The starting design was a nanobody (VHH) directed against a DUF732 domain-containing protein from an unclassified Streptomyces. It sat against a largely helical face of the target, touching it with all three complementarity-determining regions (CDRs) and a little of its framework. All structures and binding effects described here were computed, and only experiments could confirm them.

Target sequence: MDKIREAAGLPPSPKPGARADYLAALNAIDVRIIKPNKEDQAVSRGLNQCGSIKRHPDDEAKLAELALDRFTVSTRLPEIATPDTGRRINTAVHEHLCPDF

Starting nanobody: QVQLVESGGGLVQAGGSLRLSCAASGSTDSIDAMGWYRQAPGKERELVAAISSDGGNTYYADSVKGRFTISRDNAKNTVYLQMNSLKPEDTAVYYCAAHDFFYEAEYWGQGTQVTVSS

In silico complex, binder last:
Amino acid sequence: MDKIREAAGLPPSPKPGARADYLAALNAIDVRIIKPNKEDQAVSRGLNQCGSIKRHPDDEAKLAELALDRFTVSTRLPEIATPDTGRRINTAVHEHLCPDF
Amino acid sequence: QVQLVESGGGLVQAGGSLRLSCAASGSTDSIDAMGWYRQAPGKERELVAAISSDGGNTYYADSVKGRFTISRDNAKNTVYLQMNSLKPEDTAVYYCAAHDFFYEAEYWGQGTQVTVSS
């Protein structure tokens, strides 16, 4: 059992199908959100965002802001760094990586 | 695929401080959590502290809360354990560990000895 991940507040590791669906959902928002050849980084960032979703389930504005920062949208893609983009990232994360959180 | 190298262990008097470092190298993109275990002679290895890969979530065992602080430097892929107010009971080999979500495996360092004399 993955005691260190559980202690850090992370969900179970995603199954391969969930990973592919999650990455497709991020690309549907904007293909630049995932850095070139950094799909695993995008999954790791999503798993960490799951921890934030669990800690702040009712604070959608805060979660959107955290998502824009964690995925470096605020710095790399300022033209799409809007609350709507953050919410869409959170939806992709929650639906595919941590639906039970 | 991932190598973990601990440093910072040593001998210190009770009440003293040490800072442990754990540098990760290799294919680190899929690492989602890191932390520290310790194992005293004749005892089971126990989780001391953990941190999510972006540093946003931390955990501490009750025996070290308020005395130990885990942190990370994402630019260096390095995790730190600041150990203050050390007690003889903290004497152990401290192991850095990292979880890889892609291979569903844990990587371990070789350990660093911490000895707290009374």

Residues are numbered sequentially along each chain, rather than by an antibody scheme. In CDR1, Asp29 and Asp32 formed salt bridges with the target's Lys38 and Arg5, respectively. In CDR2, Ser52, Ser53 and Asp54 all hydrogen-bonded to target Asn48, and Asp54 also paired with target Arg70. From CDR3, His99 met the target's Asp2 and Arg5, while Phe101 lay against its Asp40, Val43, Ser44 and Leu47. Each candidate was made from the best design so far and compared with it.

The first candidate, G35R + S52N, was less likely to bind, by the model. Originally, Gly35 in CDR1 had grazed target Ile4 and Ser52 had hydrogen-bonded to target Asn48, but the variant could not be placed reliably. Both replacements added bulk, so crowding was plausible, although their effects could not be separated.

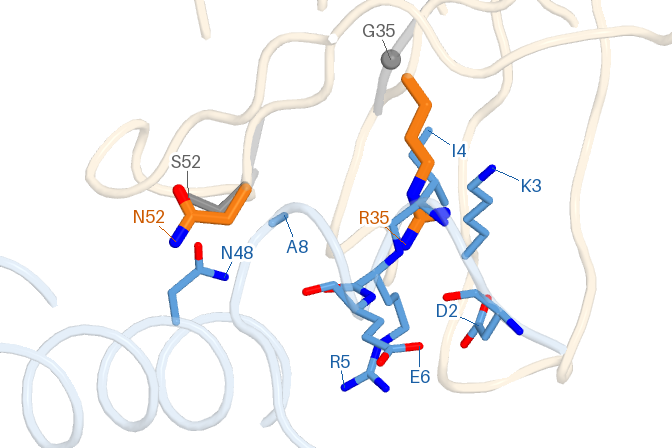
G35R + S52N laid onto the earlier pose near target Ile4 and Asn48, with old side chains gray, new ones orange and target residues blue, as in all close-ups. Throughout, dashed lines are the polar contacts of just the one model drawn; some don't hold up in repeat predictions, and the text doesn't count them.

F101K was predicted to be damaging. The phenylalanine ring had covered a patch containing target Val43 and Leu47, and with lysine no dependable binding geometry emerged. A flexible, charged chain was probably a poor cover for these nonpolar groups, even with target Asp40 nearby.

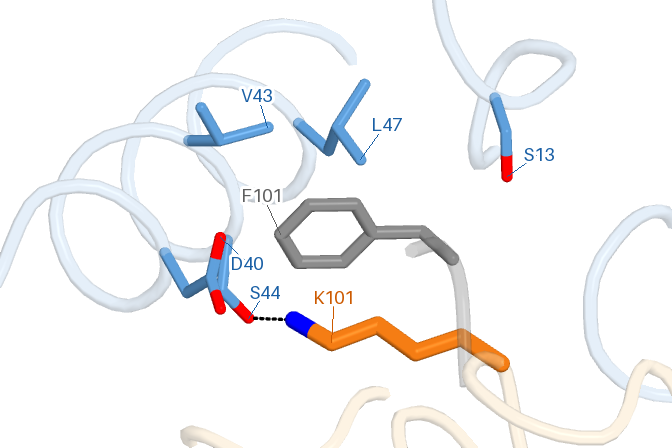
F101K beside target Asp40, Val43, Ser44 and Leu47.

Predicted affinity was also lower with N57R. In CDR2, Asn57 had hydrogen-bonded to the backbone of target Ala8 and to target Arg55. The arginine variant's position was uncertain, but a long, positive side chain beside Arg55 could have caused both repulsion and crowding.

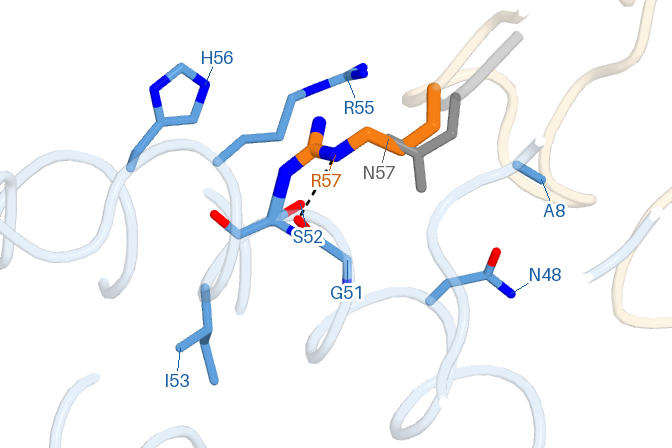
N57R near target Ala8 and Arg55.

I51R was predicted to be tolerated, with no clear gain. Isoleucine and arginine alike only brushed target Ala8, suggesting that this CDR2 side chain contributed little to the interface.

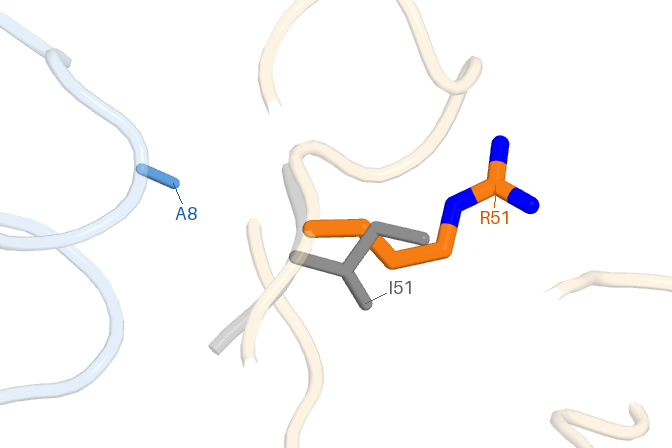
I51R with target Ala8.

With S30K, predicted affinity was essentially unchanged. Ser30 in CDR1 had rested against target Asp40, and lysine kept that contact while adding a salt bridge. An exposed ion pair may barely repay the cost of displacing water and restraining a flexible chain. The starting design remained the best so far.

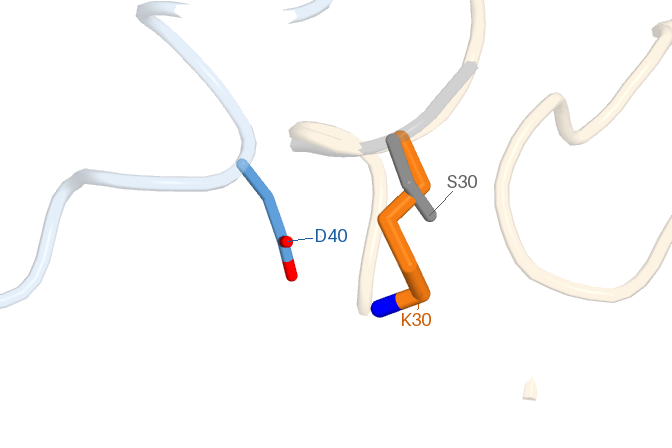
S30K next to target Asp40.

G35Y brought a predicted loss. Where glycine had just reached target Ile4, tyrosine left the complex without a convincing arrangement. This isolated replacement, consistent with the earlier candidate carrying arginine here, suggested little room for a large side chain.

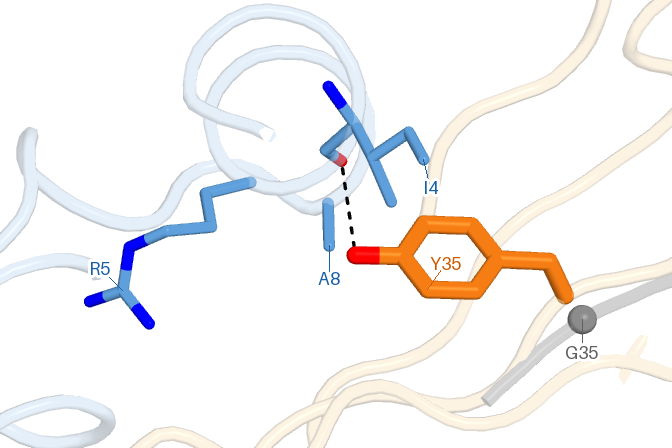
G35Y near target Ile4, Arg5 and Ala8.

F101L made the nanobody less likely to bind, by the model. The contacts of Phe101 with target Asp40, Val43, Ser44 and Leu47 gave way to an unresolved placement. Since leucine is also hydrophobic, the patch seemed to need the breadth or shape of the ring as well.

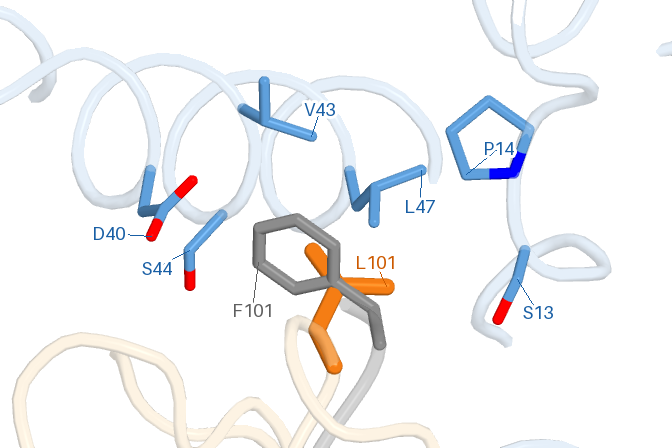
F101L against target Asp40, Val43, Ser44 and Leu47.

A105Q was neutral in the prediction. Neither alanine nor glutamine at this CDR3 position touched the target consistently. The contact between binder Ser30 and target Asp40 disappeared without evident cost, and the replacement was not retained.

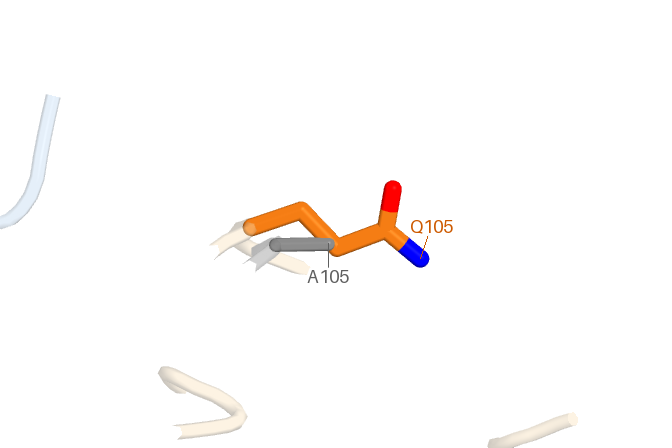
A105Q, with no target residue close enough to be drawn.

The pair D29Y + S53K was predicted to be damaging. It removed the side chains that had formed a salt bridge with target Lys38 and hydrogen bonds with target Ser44 and Asn48, respectively, and no trustworthy complex was obtained. Either change, or both, could have been responsible.

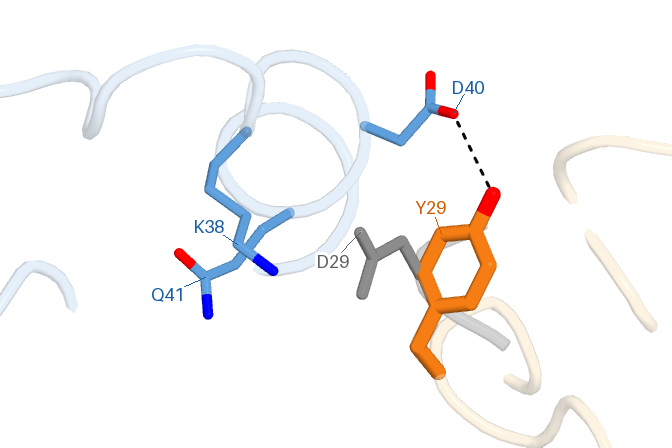
D29Y, one of the two replacements, near target Lys38, Asp40 and Gln41.

S52K lowered predicted affinity. The small serine had hydrogen-bonded to target Asn48, whereas the lysine variant found no well-defined position. A long, charged chain probably fitted badly so close to the target helix.

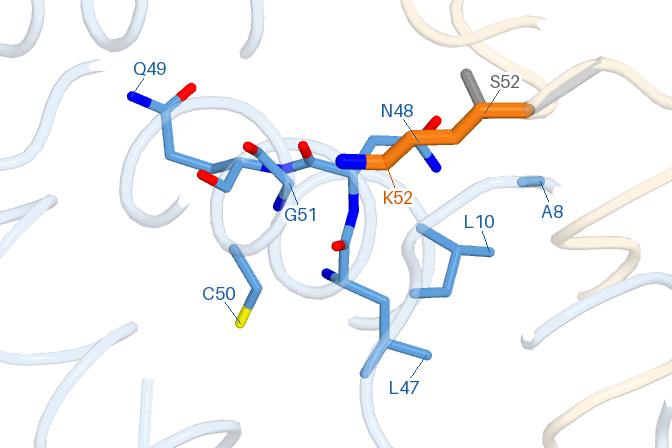
S52K laid onto the earlier pose, near target Leu10, Leu47 and Asn48.

S30R + S52T produced a predicted gain. Arg30 kept the contact with target Asp40 and added a salt bridge, while Thr52 traded serine's hydrogen bond to target Asn48 for contact with target Leu10, a suitable neighbour for its extra methyl group. Backbone hydrogen bonds shifted too: binder Ile31 lost its bond to target Ser44, while binder Asp29 gained one to Ser44 and Asp32 one to Asn48. The neutral result of S30K hinted that threonine mattered more, but neither replacement was tested alone. Both were carried forward in the new best design so far.

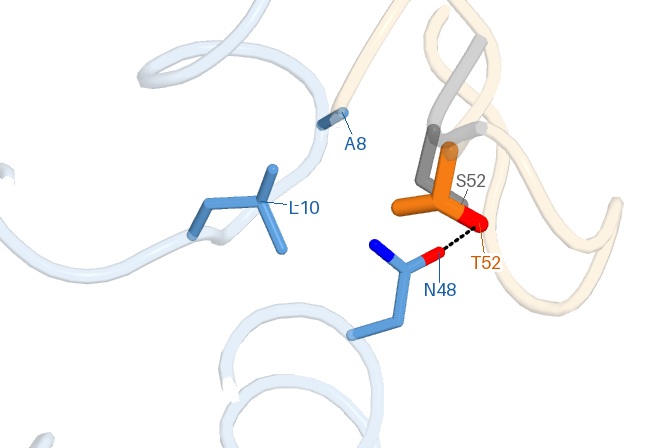
S52T, one of the two replacements, among target Ala8, Leu10 and Asn48.

R30S + F101K gave a large predicted loss. It removed the arginine paired with target Asp40 and the ring covering target Val43 and Leu47, and the model could no longer settle on a complex. F101K had already been unfavorable alone and was the likelier cause, although the return to serine may have contributed.

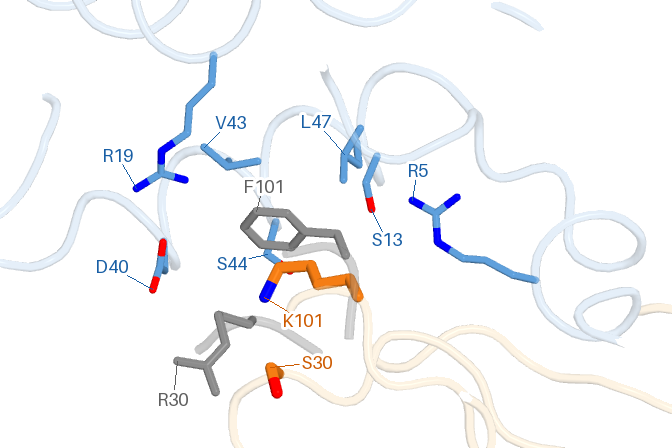
R30S + F101K with target residues including Asp40, Val43 and Leu47.

N57V was predicted to be advantageous. Valine gave up asparagine's hydrogen bonds to target Ala8 and Arg55 but still leaned against Arg55. Elsewhere, binder Asp32 lost its salt bridge to target Arg5 and gained contact with target Ser44, while binder Ala33 and Ala50 lost contacts. These changes did not readily explain the gain. Given the result with arginine, a compact, uncharged group may simply have suited the site, with fewer polar atoms to strip of water. Val57 joined the best design so far.

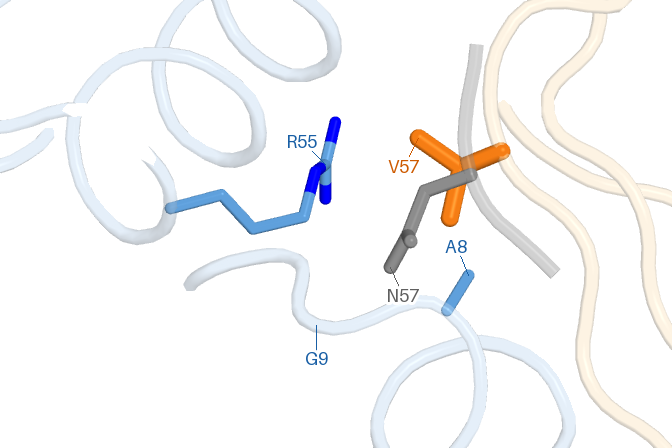
N57V beside target Ala8, Gly9 and Arg55.

With D54Y, predicted affinity was much higher. Aspartate had touched target Asn48 and formed a salt bridge with target Arg70. Tyrosine spread across target Gln41, Ser44, Arg45, Asn48 and Arg70, with backbone hydrogen bonds to the last two. New hydrogen bonds also linked binder Gly55 to target Arg70 and framework Tyr37 to the backbone of target Asp2. An aromatic ring can lie against amide and guanidinium groups, and this broad coverage apparently outweighed the lost ion pair. Tyr54 was kept alongside Arg30, Thr52 and Val57.

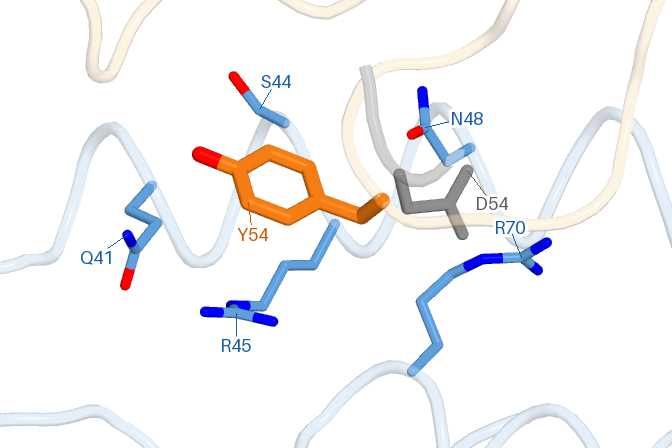
D54Y among target Gln41, Ser44, Arg45, Asn48 and Arg70.

The candidate Y59F + A98Q was far less likely to bind, by the model. Tyr59 in CDR2 had lain against target Ala7, and Ala98 in CDR3 had been at the edge of contact with target Ile4. The variant had no reliable orientation, so it remained unclear whether the missing hydroxyl or the added bulk of glutamine was at fault.

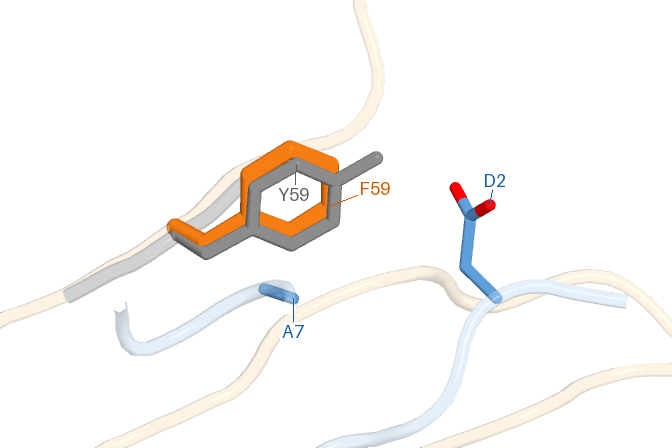
Y59F, one of the two replacements, laid onto the earlier pose near target Asp2 and Ala7.

D32S + G55D was predicted to be strongly damaging. Asp32 had contacted target Leu10 and Ser44 and made a backbone hydrogen bond to Asn48, whereas serine only skimmed target Leu10 and Leu47. Asp55 touched target Asn48 and replaced glycine's backbone hydrogen bond to target Arg70 with a salt bridge. Binder Phe101 gained contacts, but Asp29 and Ser53 lost backbone hydrogen bonds and Thr52 left target Leu10. The seating of CDR1 and CDR2 appeared to have loosened, though neither replacement could be singled out.

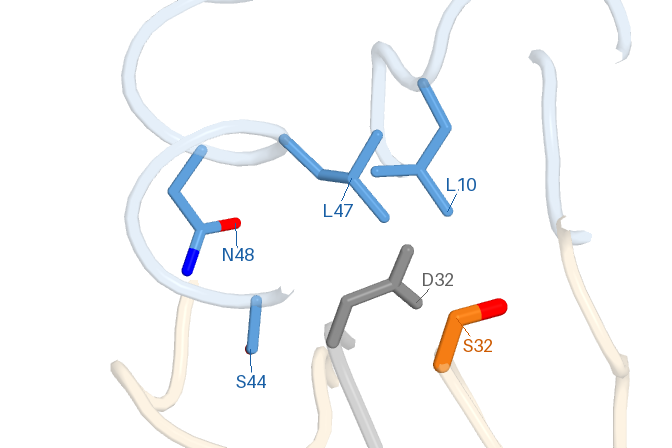
D32S, one of the two replacements, near target Leu10, Ser44, Leu47 and Asn48.

A large predicted loss likewise followed D32L + T52N. Both original residues had touched target Leu10 and Asn48, and with their replacements the binding mode became uncertain. Changing two side chains around the same target residues may have spoiled a close fit, but their separate effects were unknown.

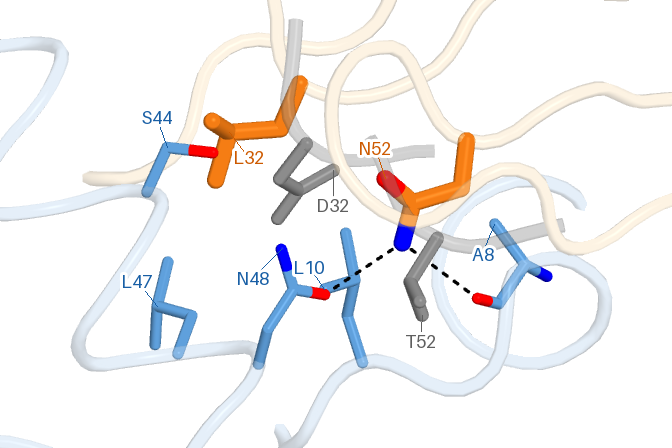
D32L + T52N around target Leu10, Ser44, Leu47 and Asn48.

F101L, now made in the improved background, sharply lowered predicted affinity. Leucine retained the backbone hydrogen bond to target Ser13 and the contacts with Val43, Ser44 and Leu47, but no longer reached Asp40. Binder Asp32 regained its salt bridge with target Arg5, while binder Gly55, Val57 and Glu104 each lost an interaction. As before, the broader ring seemed necessary, perhaps also to hold the rest of the interface in register.

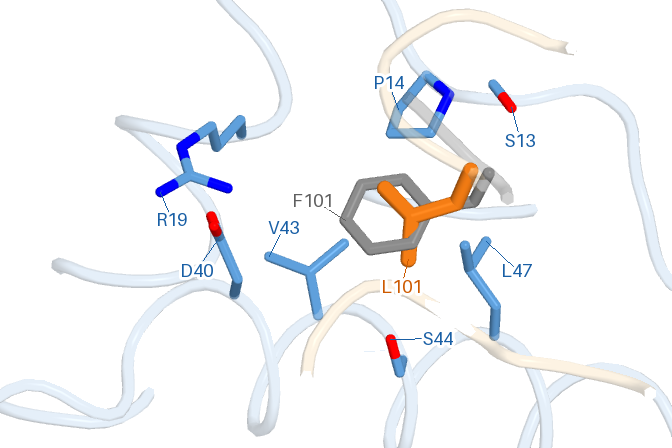
F101L near target Ser13, Asp40, Val43, Ser44 and Leu47.

A33I was predicted to be highly damaging. Alanine in CDR1 had lightly touched target Ile4, Ala8 and Leu10, whereas isoleucine pressed against Ile4, Arg5 and Leu10. Binder Ala50 and Phe102 gained contacts, but Asp32 and Thr52 both lost target Leu10, and Tyr37 lost its hydrogen bond to target Asp2. The larger side chain probably acted as a wedge, making its own contacts at its neighbours' expense.

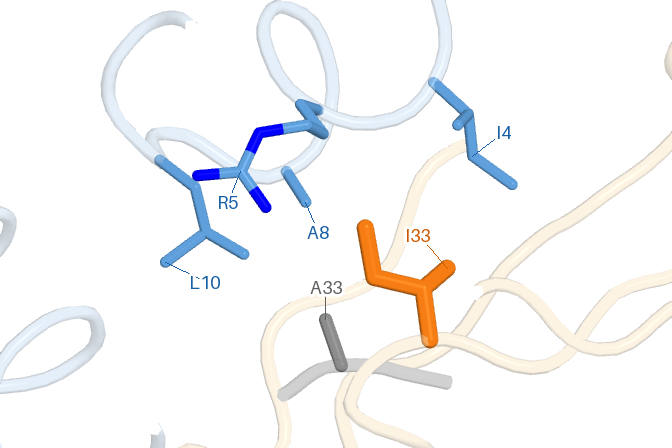
A33I among target Ile4, Arg5, Ala8 and Leu10.

The best design overall was therefore S30R + S52T + D54Y + N57V. It was far more likely to bind than the starting nanobody, by the model, and its interface was predicted with confidence.

Final nanobody: QVQLVESGGGLVQAGGSLRLSCAASGSTDRIDAMGWYRQAPGKERELVAAITSYGGVTYYADSVKGRFTISRDNAKNTVYLQMNSLKPEDTAVYYCAAHDFFYEAEYWGQGTQVTVSS

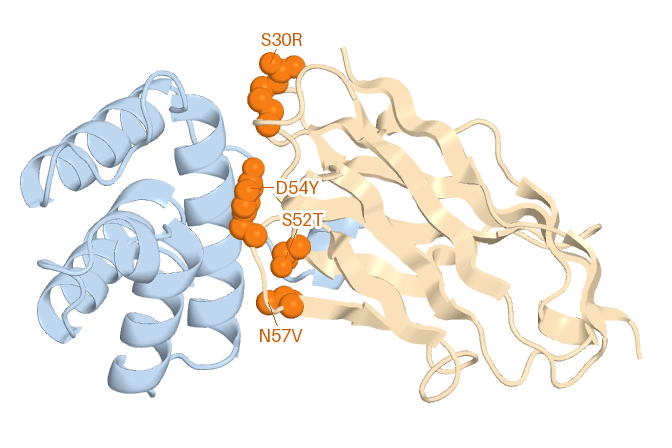
The whole final complex, with the target pale blue, the binder pale orange and the side chains that differ from the start shown as orange spheres.

Taken together, the predictions favored two aromatic binder residues flanking target Ser44: Phe101 over Val43 and Leu47, and Tyr54 across Gln41, Arg45, Asn48 and Arg70. They also favored compact, uncharged side chains in CDR2, with Thr52 between target Leu10 and Asn48, and Val57 against target Ala8 and Arg55. Asp29, Asp32, Ser53 and Gly55 supplied backbone hydrogen bonds and appeared worth preserving, as did Tyr59 and Ala98, although all were changed only in pairs. Arg30 was retained beside target Asp40, but its salt bridge was absent from the final model and its own contribution was unproven.

The predictions disfavored bulk at binder positions 33 and 35, near target Ile4, long positive side chains at 52 and 57, and lysine or leucine in place of Phe101. New salt bridges alone offered no dependable benefit. In the model, this target rewarded broad aromatic coverage of its helical face, with small residues where the two proteins approached most closely.